An acidic surface with exposed hydrophobic side chains poses a mixed problem: a binder must cover the nonpolar groups without burying carboxylates unpaired. The site considered here was such a surface, formed by helices and loops of a DUF1653 domain-containing protein from Eubacteriales.

Target sequence: MGETGGAGTENIELAGRKVLIVREIKAGEYYRHFKGGLYHVTGIAKDADTERLVVVYQALYGDEELWVRDYEEFAGEVDRKKYPDVEQRYRFEKVEEPKETNPLLLRFLDAESYEEKLELLQSWEACADDTLLESIAVSLDIVLGHGTVKEKYRQVLNCLKTMEHFETNRFR

Starting minibinder sequence: QRYFSEEEIENIIKEFSEKLEEIAKEFGVSVSSELLKYAIRLFKRFAEIMKNPKTVIEIALRIAKKAIKKAKKQ

Predicted starting complex, target first:
């Protein structure tokens, strides 16, 4: 048995000896720690004294600190004795480059009134995509029908116009 | 659930709920059962759109914070 052990570590037996195959970790890759944190590997380096490989990585949350860890430790598996309920196999699992939160969505959410939200959405007719429109719809507590981006845009726009109308005339 | 198992959703909702209560406390209000139900419903809908649990939590909290601020102003 070769166990696909820790994050990139395998044990195989050759002529009665275990041969460790190290999982490949590369600069530029993104990883999720089993406790949920996202990290960006910025480099692979050698310790000048020991010549051991280390992984240099940066947290994509909080203060975005830069960390180092021994390569084999980074590539290792979750300790199942300590964390028996964790579904992630490796301490760090490779993930696709995370998309940042769409700044257009954040501007929409931060707008204080339906009038401001309507102005923003109207200015975005040419650039709004499916994910943005679905996210805006969720934020307004509406359900969009199936359709093209243009059809979804019109649905959200019409709903928002109605909400703006009632907001403006609410106390009249 | 497109991106999250049921167990993952439950764990993320717990984190969300704890942070929501912290925000409400900062504004001197309590989280009503209606506000919590609404926030969890929106959270679950965002979880179907977004891959990153951190993003889902932050977006849902941003919406809830504005709702709390609006209720405080009345």
């Amino acid at each position: 048995m070769g166990e696909t052990g820790g994050a990139g570590t395998e044990n195989i037996e050759l002529a009665g000896r275990k041969v460790l195959i190290v999982r490949e970790i590369k600069a530029g890759e993104y990883y999720r720690h089993f406790k949920g944190g996202l990290y960006h590997v910025t480099g692979i380096a050698k310790d000048a004294d020991t010549e051991r490989l280390v992984v240099v990585y940066q947290a994509l949350y909080g203060d975005e600190e830069l960390w180092v860890r021994d390569y084999e430790e980074f590539a290792g598996e979750v300790d199942r004795k300590k964390y028996p309920d964790v579904e992630q196999r490796y301490r760090f699992e490779k993930v696709e480059e995370p998309k940042e939160t769409n700044p257009l969505l954040l501007r929409f959410l931060d707008a204080e009134s339906y009038e401001e939200k309507l102005e923003l959405l109207q200015s975005w007719e040419a650039c709004a995509d499916d994910t943005l429109l679905e996210s805006i719809a969720v934020s307004l507590d509406i359900v969009l029908g199936h359709g093209t981006v243009k059809e979804k845009y019109r649905q959200v726009l019409n709903c928002l116009k109605t909400m703006e109308h009632f907001e403006t005339n609410r106390f009249r | 659930q497109r991106y999250f198992s049921e167990e993952e959703i439950e764990n993320i909702i717990k984190e969300f709920s704890e942070k929501l209560e912290e925000i409400a406390k900062e504004f001197g209000v309590s989280v009503s059962s209606e506000l919590l139900k609404y926030a969890i419903r929106l959270f679950k809908r965002f979880a179907e759109i977004m891959k990153n649990p951190k993003t889902v939590i932050e977006i849902a909290l941003r919406i809830a914070k504005k709702a709390i601020k609006k209720a405080k102003k009345q």

All structures and binding outcomes were computed, and none was measured experimentally. The starting binder met the target through its helices 2 and 3. Each mutant was made from, and compared with, the best design so far, termed the parent.

## F46→L/I49→T

In binder helix 2, F46 lay against target S135, V138 and S139, and I49 against target E134. The predicted effect of F46→L/I49→T was a large decrease in binding. No reliable pose emerged. Both side chains shrank and one became polar, which may have left this surface poorly covered, but their effects could not be separated.

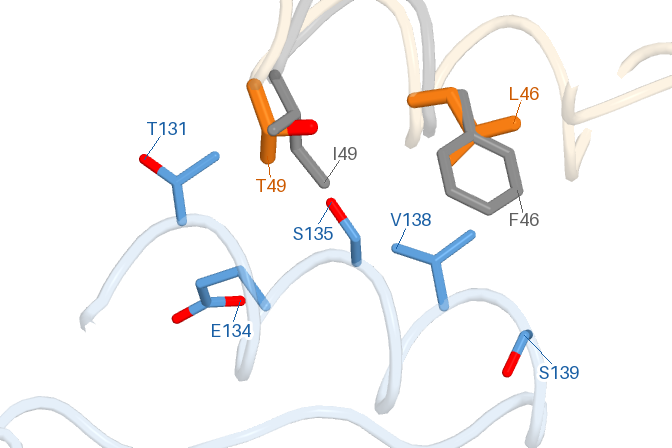
F46→L/I49→T with target T131, E134, S135, V138 and S139; close-ups show old side chains in gray, new ones in orange and target residues in blue. Only one of the repeated predictions is pictured each time, with dashes for its possible hydrogen bonds; a bond that most other predictions lack is treated as absent in the text.

## K51→P

Binder loop residue K51 only grazed target R32 and E96. K51→P probably left the binder holding the target about as tightly, and the parent was kept. The proline brushed target L38, binder E8 and P53 found new partners, and binder I59 left target L109. These shifts apparently offset one another.

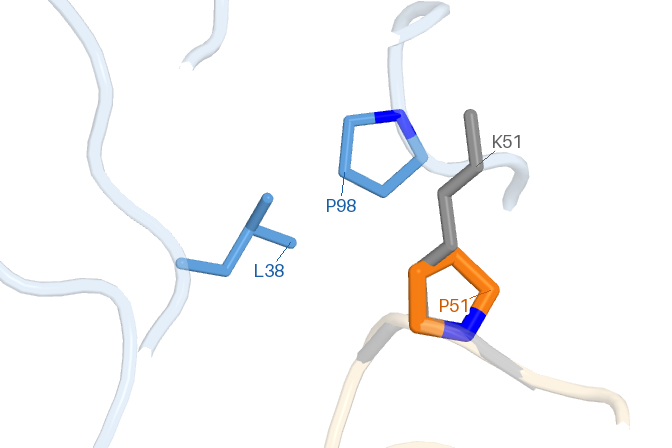
K51→P with target L38 and P98, the old binder superposed on the new pose.

## R2→N

R2, in the binder's N-terminal loop, had no persistent target contact. With R2→N introduced, the binder was predicted to be neither tighter nor weaker, and the parent stayed. Asparagine also found no partner, consistent with a position outside the interface.

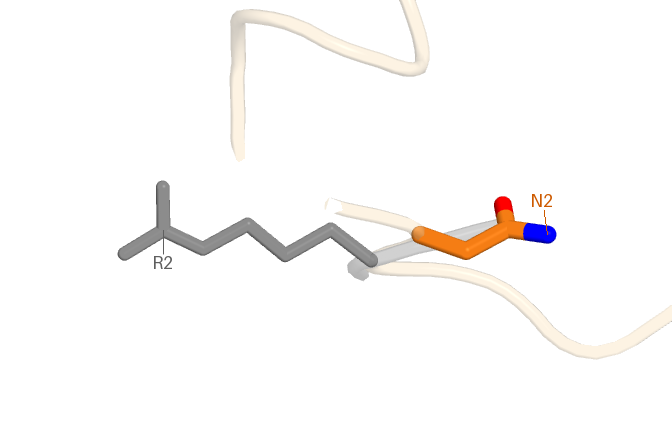
R2→N, with no target residue near enough to draw.

## R45→F

R45, in binder helix 2, packed against target V138, formed a salt bridge with D141 and hydrogen-bonded to the I142 backbone. The model indicated that R45→F greatly weakened the interface. It could not place the mutant with confidence. A phenyl ring offers neither charge nor hydrogen-bond donors, so the lost polar contacts were a likely cause.

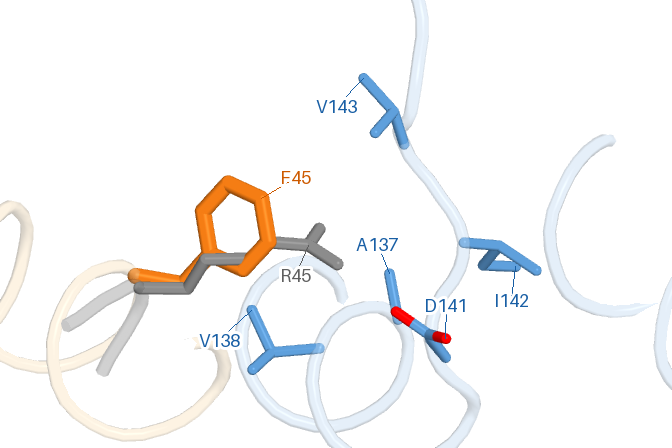
R45→F superposed on the earlier design's pose, with target A137, V138, D141, I142 and V143.

## Y38→R/I63→V

Y38 in binder helix 2 rested on target D141, and I63 in helix 3 on target L109 and S139. For Y38→R/I63→V, predicted binding improved, and this mutant became the parent. R38 had no lasting contact, and V63 kept only L109. Binder I49 gained target S135 and binder I59 gained target L105, although binder R41 lost its salt bridge to D141. Smaller valine may have let the helices settle differently, but neither substitution was tested alone.

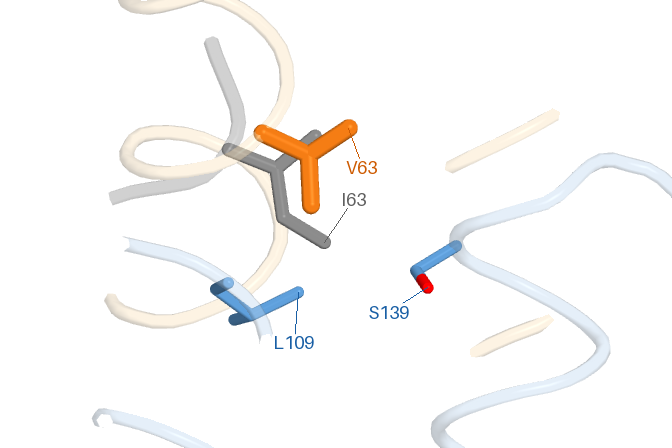
I63→V with target L109 and S139.

## R45→K/R62→G

Binder R45 engaged target V138, D141 and I142, while R62 in helix 3 lay across target L106 and L109 and paired with D110. The computed change for R45→K/R62→G was a large loss of binding. No dependable pose was found. Lysine lacks arginine's branched set of donors, and glycine removes the side chain and destabilizes helices; either could have been responsible.

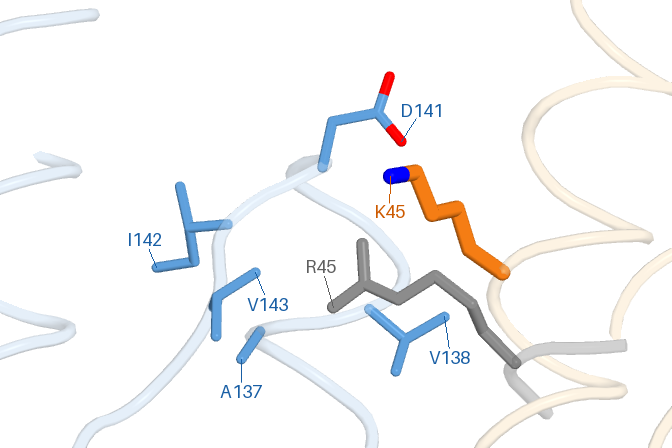
R45→K with target A137, V138, D141, I142 and V143.

## V63→I/K66→Q

In binder helix 3, V63 touched target L109. K66 packed against target D110, hydrogen-bonded to its backbone and formed a salt bridge with E112. V63→I/K66→Q probably left the binder less tightly bound. I63 regained target S139 and binder R41 regained D141, but Q66 only skimmed L109, D110 and E112. Losing a cation beside these acids was a plausible cost, though the isoleucine may have shared the blame.

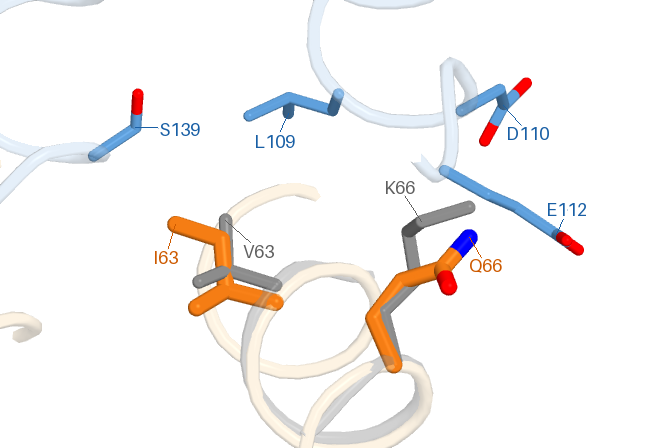
V63→I/K66→Q with target L109, D110, E112 and S139, the old binder superposed on the new pose.

## K66→R

Binder K66 linked target D110 and E112. Once K66→R was introduced, the binder became weaker in the prediction. Arginine packed against D110 and hydrogen-bonded to the L109 and D110 backbones, but made no salt bridge with E112. Glutamine had also missed that pairing, suggesting that lysine's geometry mattered as well as its charge.

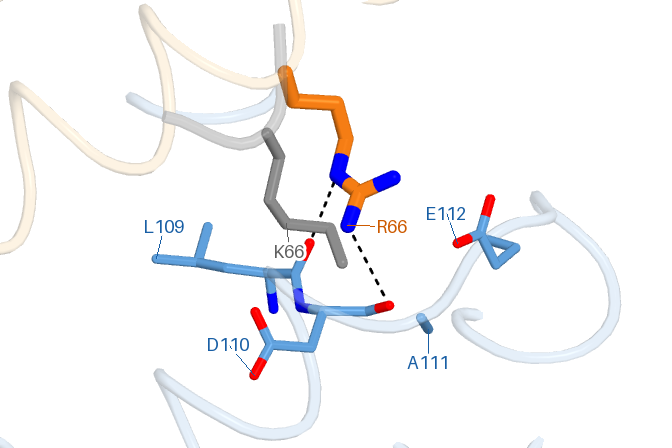
K66→R with target L109, D110, A111 and E112.

## L42→V

L42, in binder helix 2, sat against target V138. According to the model, L42→V strengthened the interface, and it was carried forward. Valine contacted target D141 instead, binder R41 recovered its salt bridge to D141, and binder V63 reached target S139. The shorter side chain may have allowed its neighbors a closer approach.

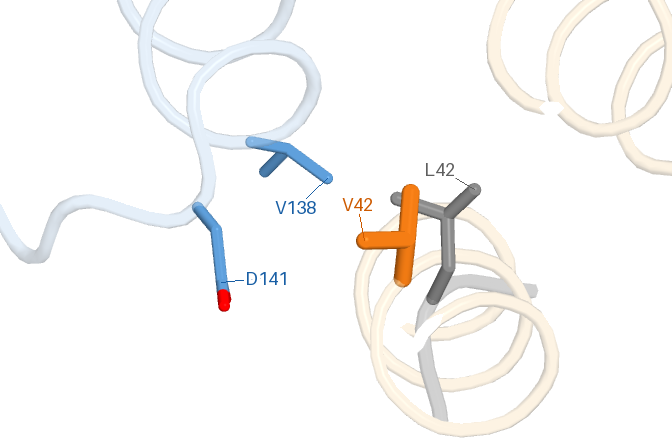
L42→V with target V138 and D141.

## K70→R

K70, late in binder helix 3, lay near the like charge of target R170. For K70→R, binding probably improved, and the mutant became the parent. Arginine packed against target Y114 and formed a salt bridge with E167. Its longer reach and flat guanidinium group likely exchanged a repulsive setting for a complementary one.

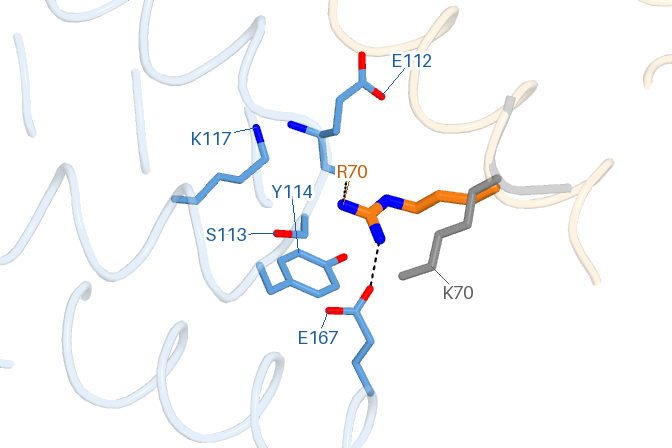
K70→R with target E112, S113, Y114, K117 and E167, the old binder superposed on the new pose.

## R70→I

Binder R70 now contacted target Y114 and E167. The predicted result of R70→I was a sharp decrease in binding. Isoleucine made no stable contact, and renewed packing of binder I49 against target E134 did not compensate. A short, uncharged side chain presumably could not anchor this end of the helix.

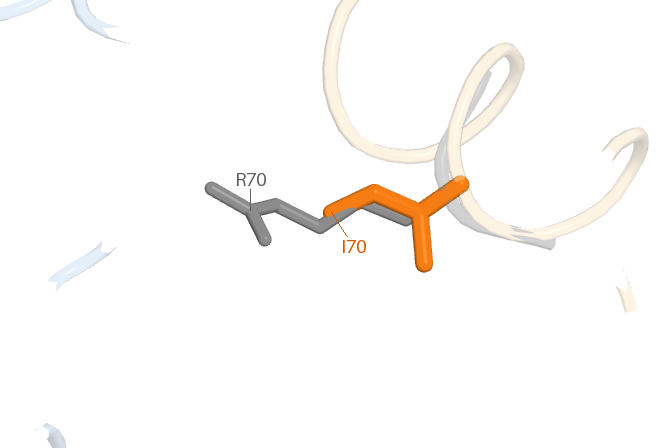
R70→I, the old binder superposed on the new pose, with no target residue near enough to draw.

## M50→Y

M50, in the loop between binder helices 2 and 3, made only glancing contact with target L105 and S135. M50→Y probably made the binder grip more tightly, and it was adopted. Tyrosine packed against target E100, T131 and S135 and hydrogen-bonded to S135. The backbones of binder K51 and N52 gained hydrogen bonds to E100, while binder I59 left target T101. A ring with a polar tip seemed to suit this polar patch and help seat the loop.

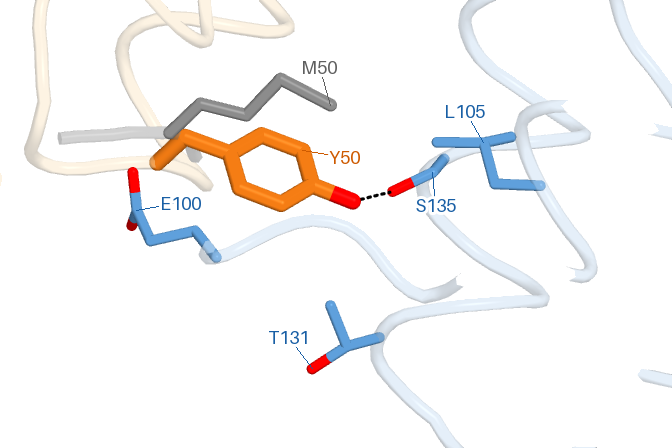
M50→Y with target E100, L105, T131 and S135.

## R41→Q/F46→Q

In binder helix 2, R41 paired with target D141, and F46 covered target S135, V138 and S139. With R41→Q/F46→Q, the binder was expected to become much weaker. Q41 had no regular partner. Q46 hydrogen-bonded to S135 and still touched V138, but not S139, and binder V63 lost target L109. The new hydrogen bonding apparently could not offset the combined loss of a salt bridge and an aromatic ring.

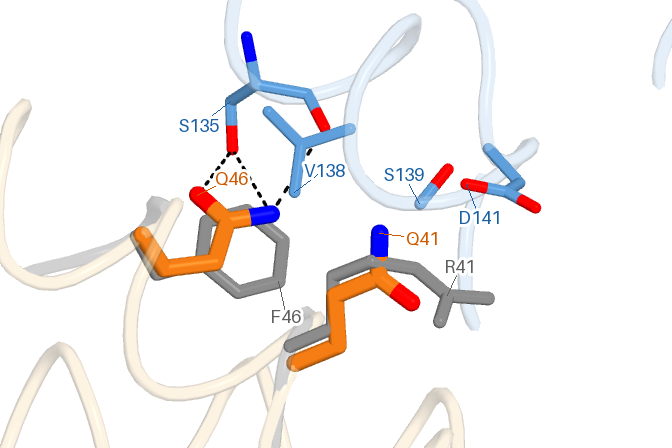
R41→Q/F46→Q with target S135, V138, S139 and D141.

## E58→K/V63→I

In binder helix 3, E58 had no consistent contact, and V63 touched target L109 and S139. The model indicated that E58→K/V63→I substantially weakened the interface. K58 grazed target T101 and L106, and I63 kept valine's partners. However, binder F46, N52 and I59 lost target S139, E100 and L109, respectively, with I59 shifting to T101. Isoleucine may have crowded the interface, as it also appeared in an earlier mutant predicted to be weaker, but it was never isolated.

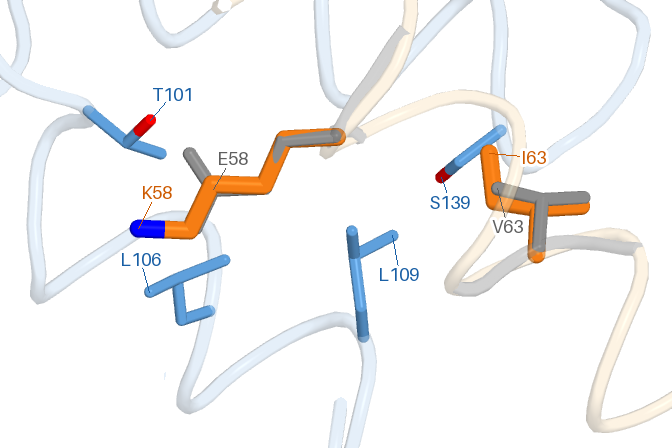
E58→K/V63→I with target T101, L106, L109 and S139, the old binder superposed on the new pose.

## R62→K

Binder R62 spanned target L106 and L109 and formed a salt bridge with D110. For R62→K, binding probably persisted essentially unchanged, and the parent was retained. Lysine reproduced these contacts, suggesting that a long aliphatic stem ending in a positive charge was sufficient.

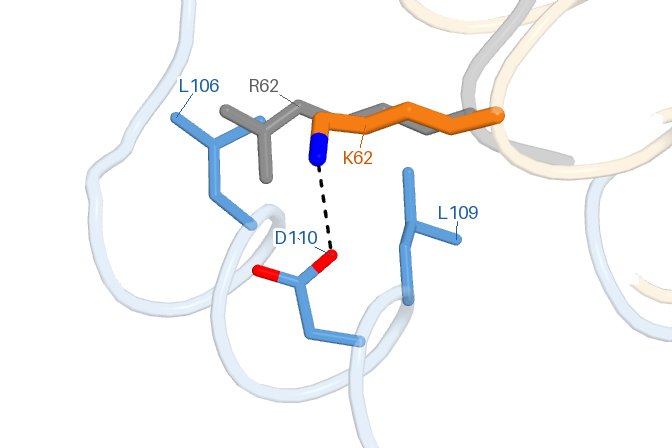
R62→K with target L106, L109 and D110.

## K54→A

K54, at the start of binder helix 3, formed a salt bridge with target E97. The computed change in binding for K54→A was negligible, and the parent stood. Alanine had no persistent contact, so the salt bridge likely contributed little, as is common for exposed ion pairs.

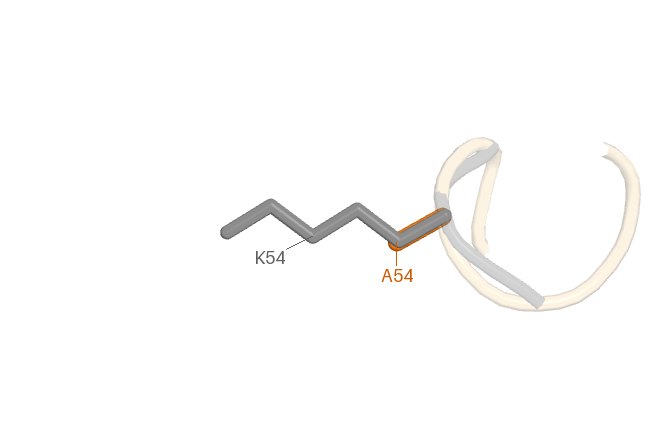
K54→A, the old binder superposed on the new pose, with no target residue near enough to draw.

## R41→L/R45→H

Binder R41 and R45 both paired with target D141, and R45 also engaged V138 and the I142 backbone. R41→L/R45→H probably left the binder far less tightly bound. L41 found no partner, and H45 turned to target E134, S135 and V138, hydrogen-bonding to S135. Binder F46 moved from V138 and S139 toward target L105. With D141 no longer paired, helix 2 appeared to have slipped.

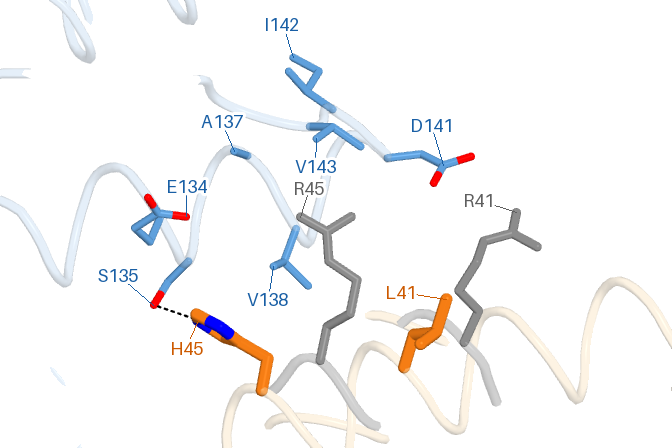
R41→L/R45→H with target E134, S135, A137, V138, D141, I142 and V143.

## R45→H

Here binder R45, with its contacts to target V138, D141 and I142, was replaced alone. R45→H gave a weaker binder in the prediction. Histidine again settled against target E134, S135 and V138, and binder F46 again lost V138 and S139. Shorter and mostly neutral, histidine probably could not hold D141. The decline was smaller than for R41→L/R45→H, implying that R41 helped, at least when R45 was absent.

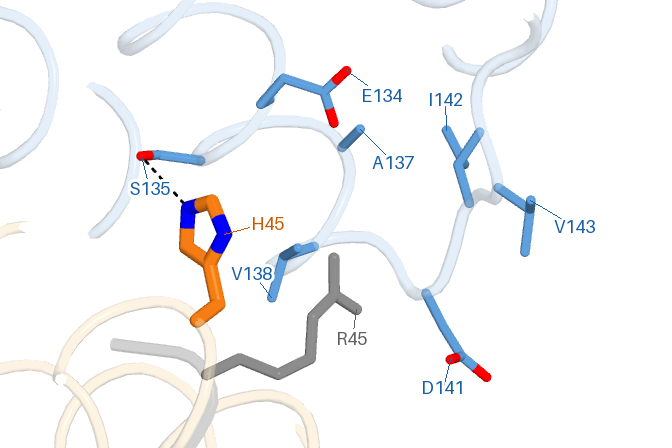
R45→H with target E134, S135, A137, V138, D141, I142 and V143.

## Final design and site preferences

The best design carried Y38→R/L42→V/M50→Y/I63→V/K70→R. It was predicted to bind far better than the starting binder, with a confidently modelled interface.

Final sequence: QRYFSEEEIENIIKEFSEKLEEIAKEFGVSVSSELLKRAIRVFKRFAEIYKNPKTVIEIALRVAKKAIKRAKKQ

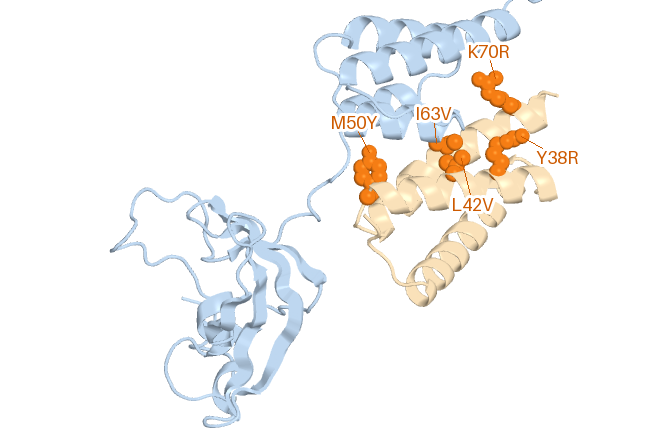
The final complex, with the target in pale blue, the binder in pale orange and side chains differing from the start as orange spheres.

The predictions favored a nonpolar center bordered by precisely placed cations. In the center, binder F46 covered target S135, V138 and S139, with I49 alongside, and binder I59 and V63 met target L109. Valine was preferred to leucine at binder position 42, and less certainly to isoleucine at 63. Tyrosine at binder position 50 supplied both packing and hydrogen bonding around target E100, T131 and S135.

Around this center, the model favored binder R45, supported by R41, for target D141; arginine or lysine at binder position 62 for target D110; binder K66 for target E112; and binder R70 for target E167. The substitutions tried at binder positions 2, 51 and 54 mattered little. The predictions argued against uncharged residues at binder positions 45 and 70, against smaller or polar replacements for F46 (tested only in double mutants), and against assuming that lysine and arginine were interchangeable.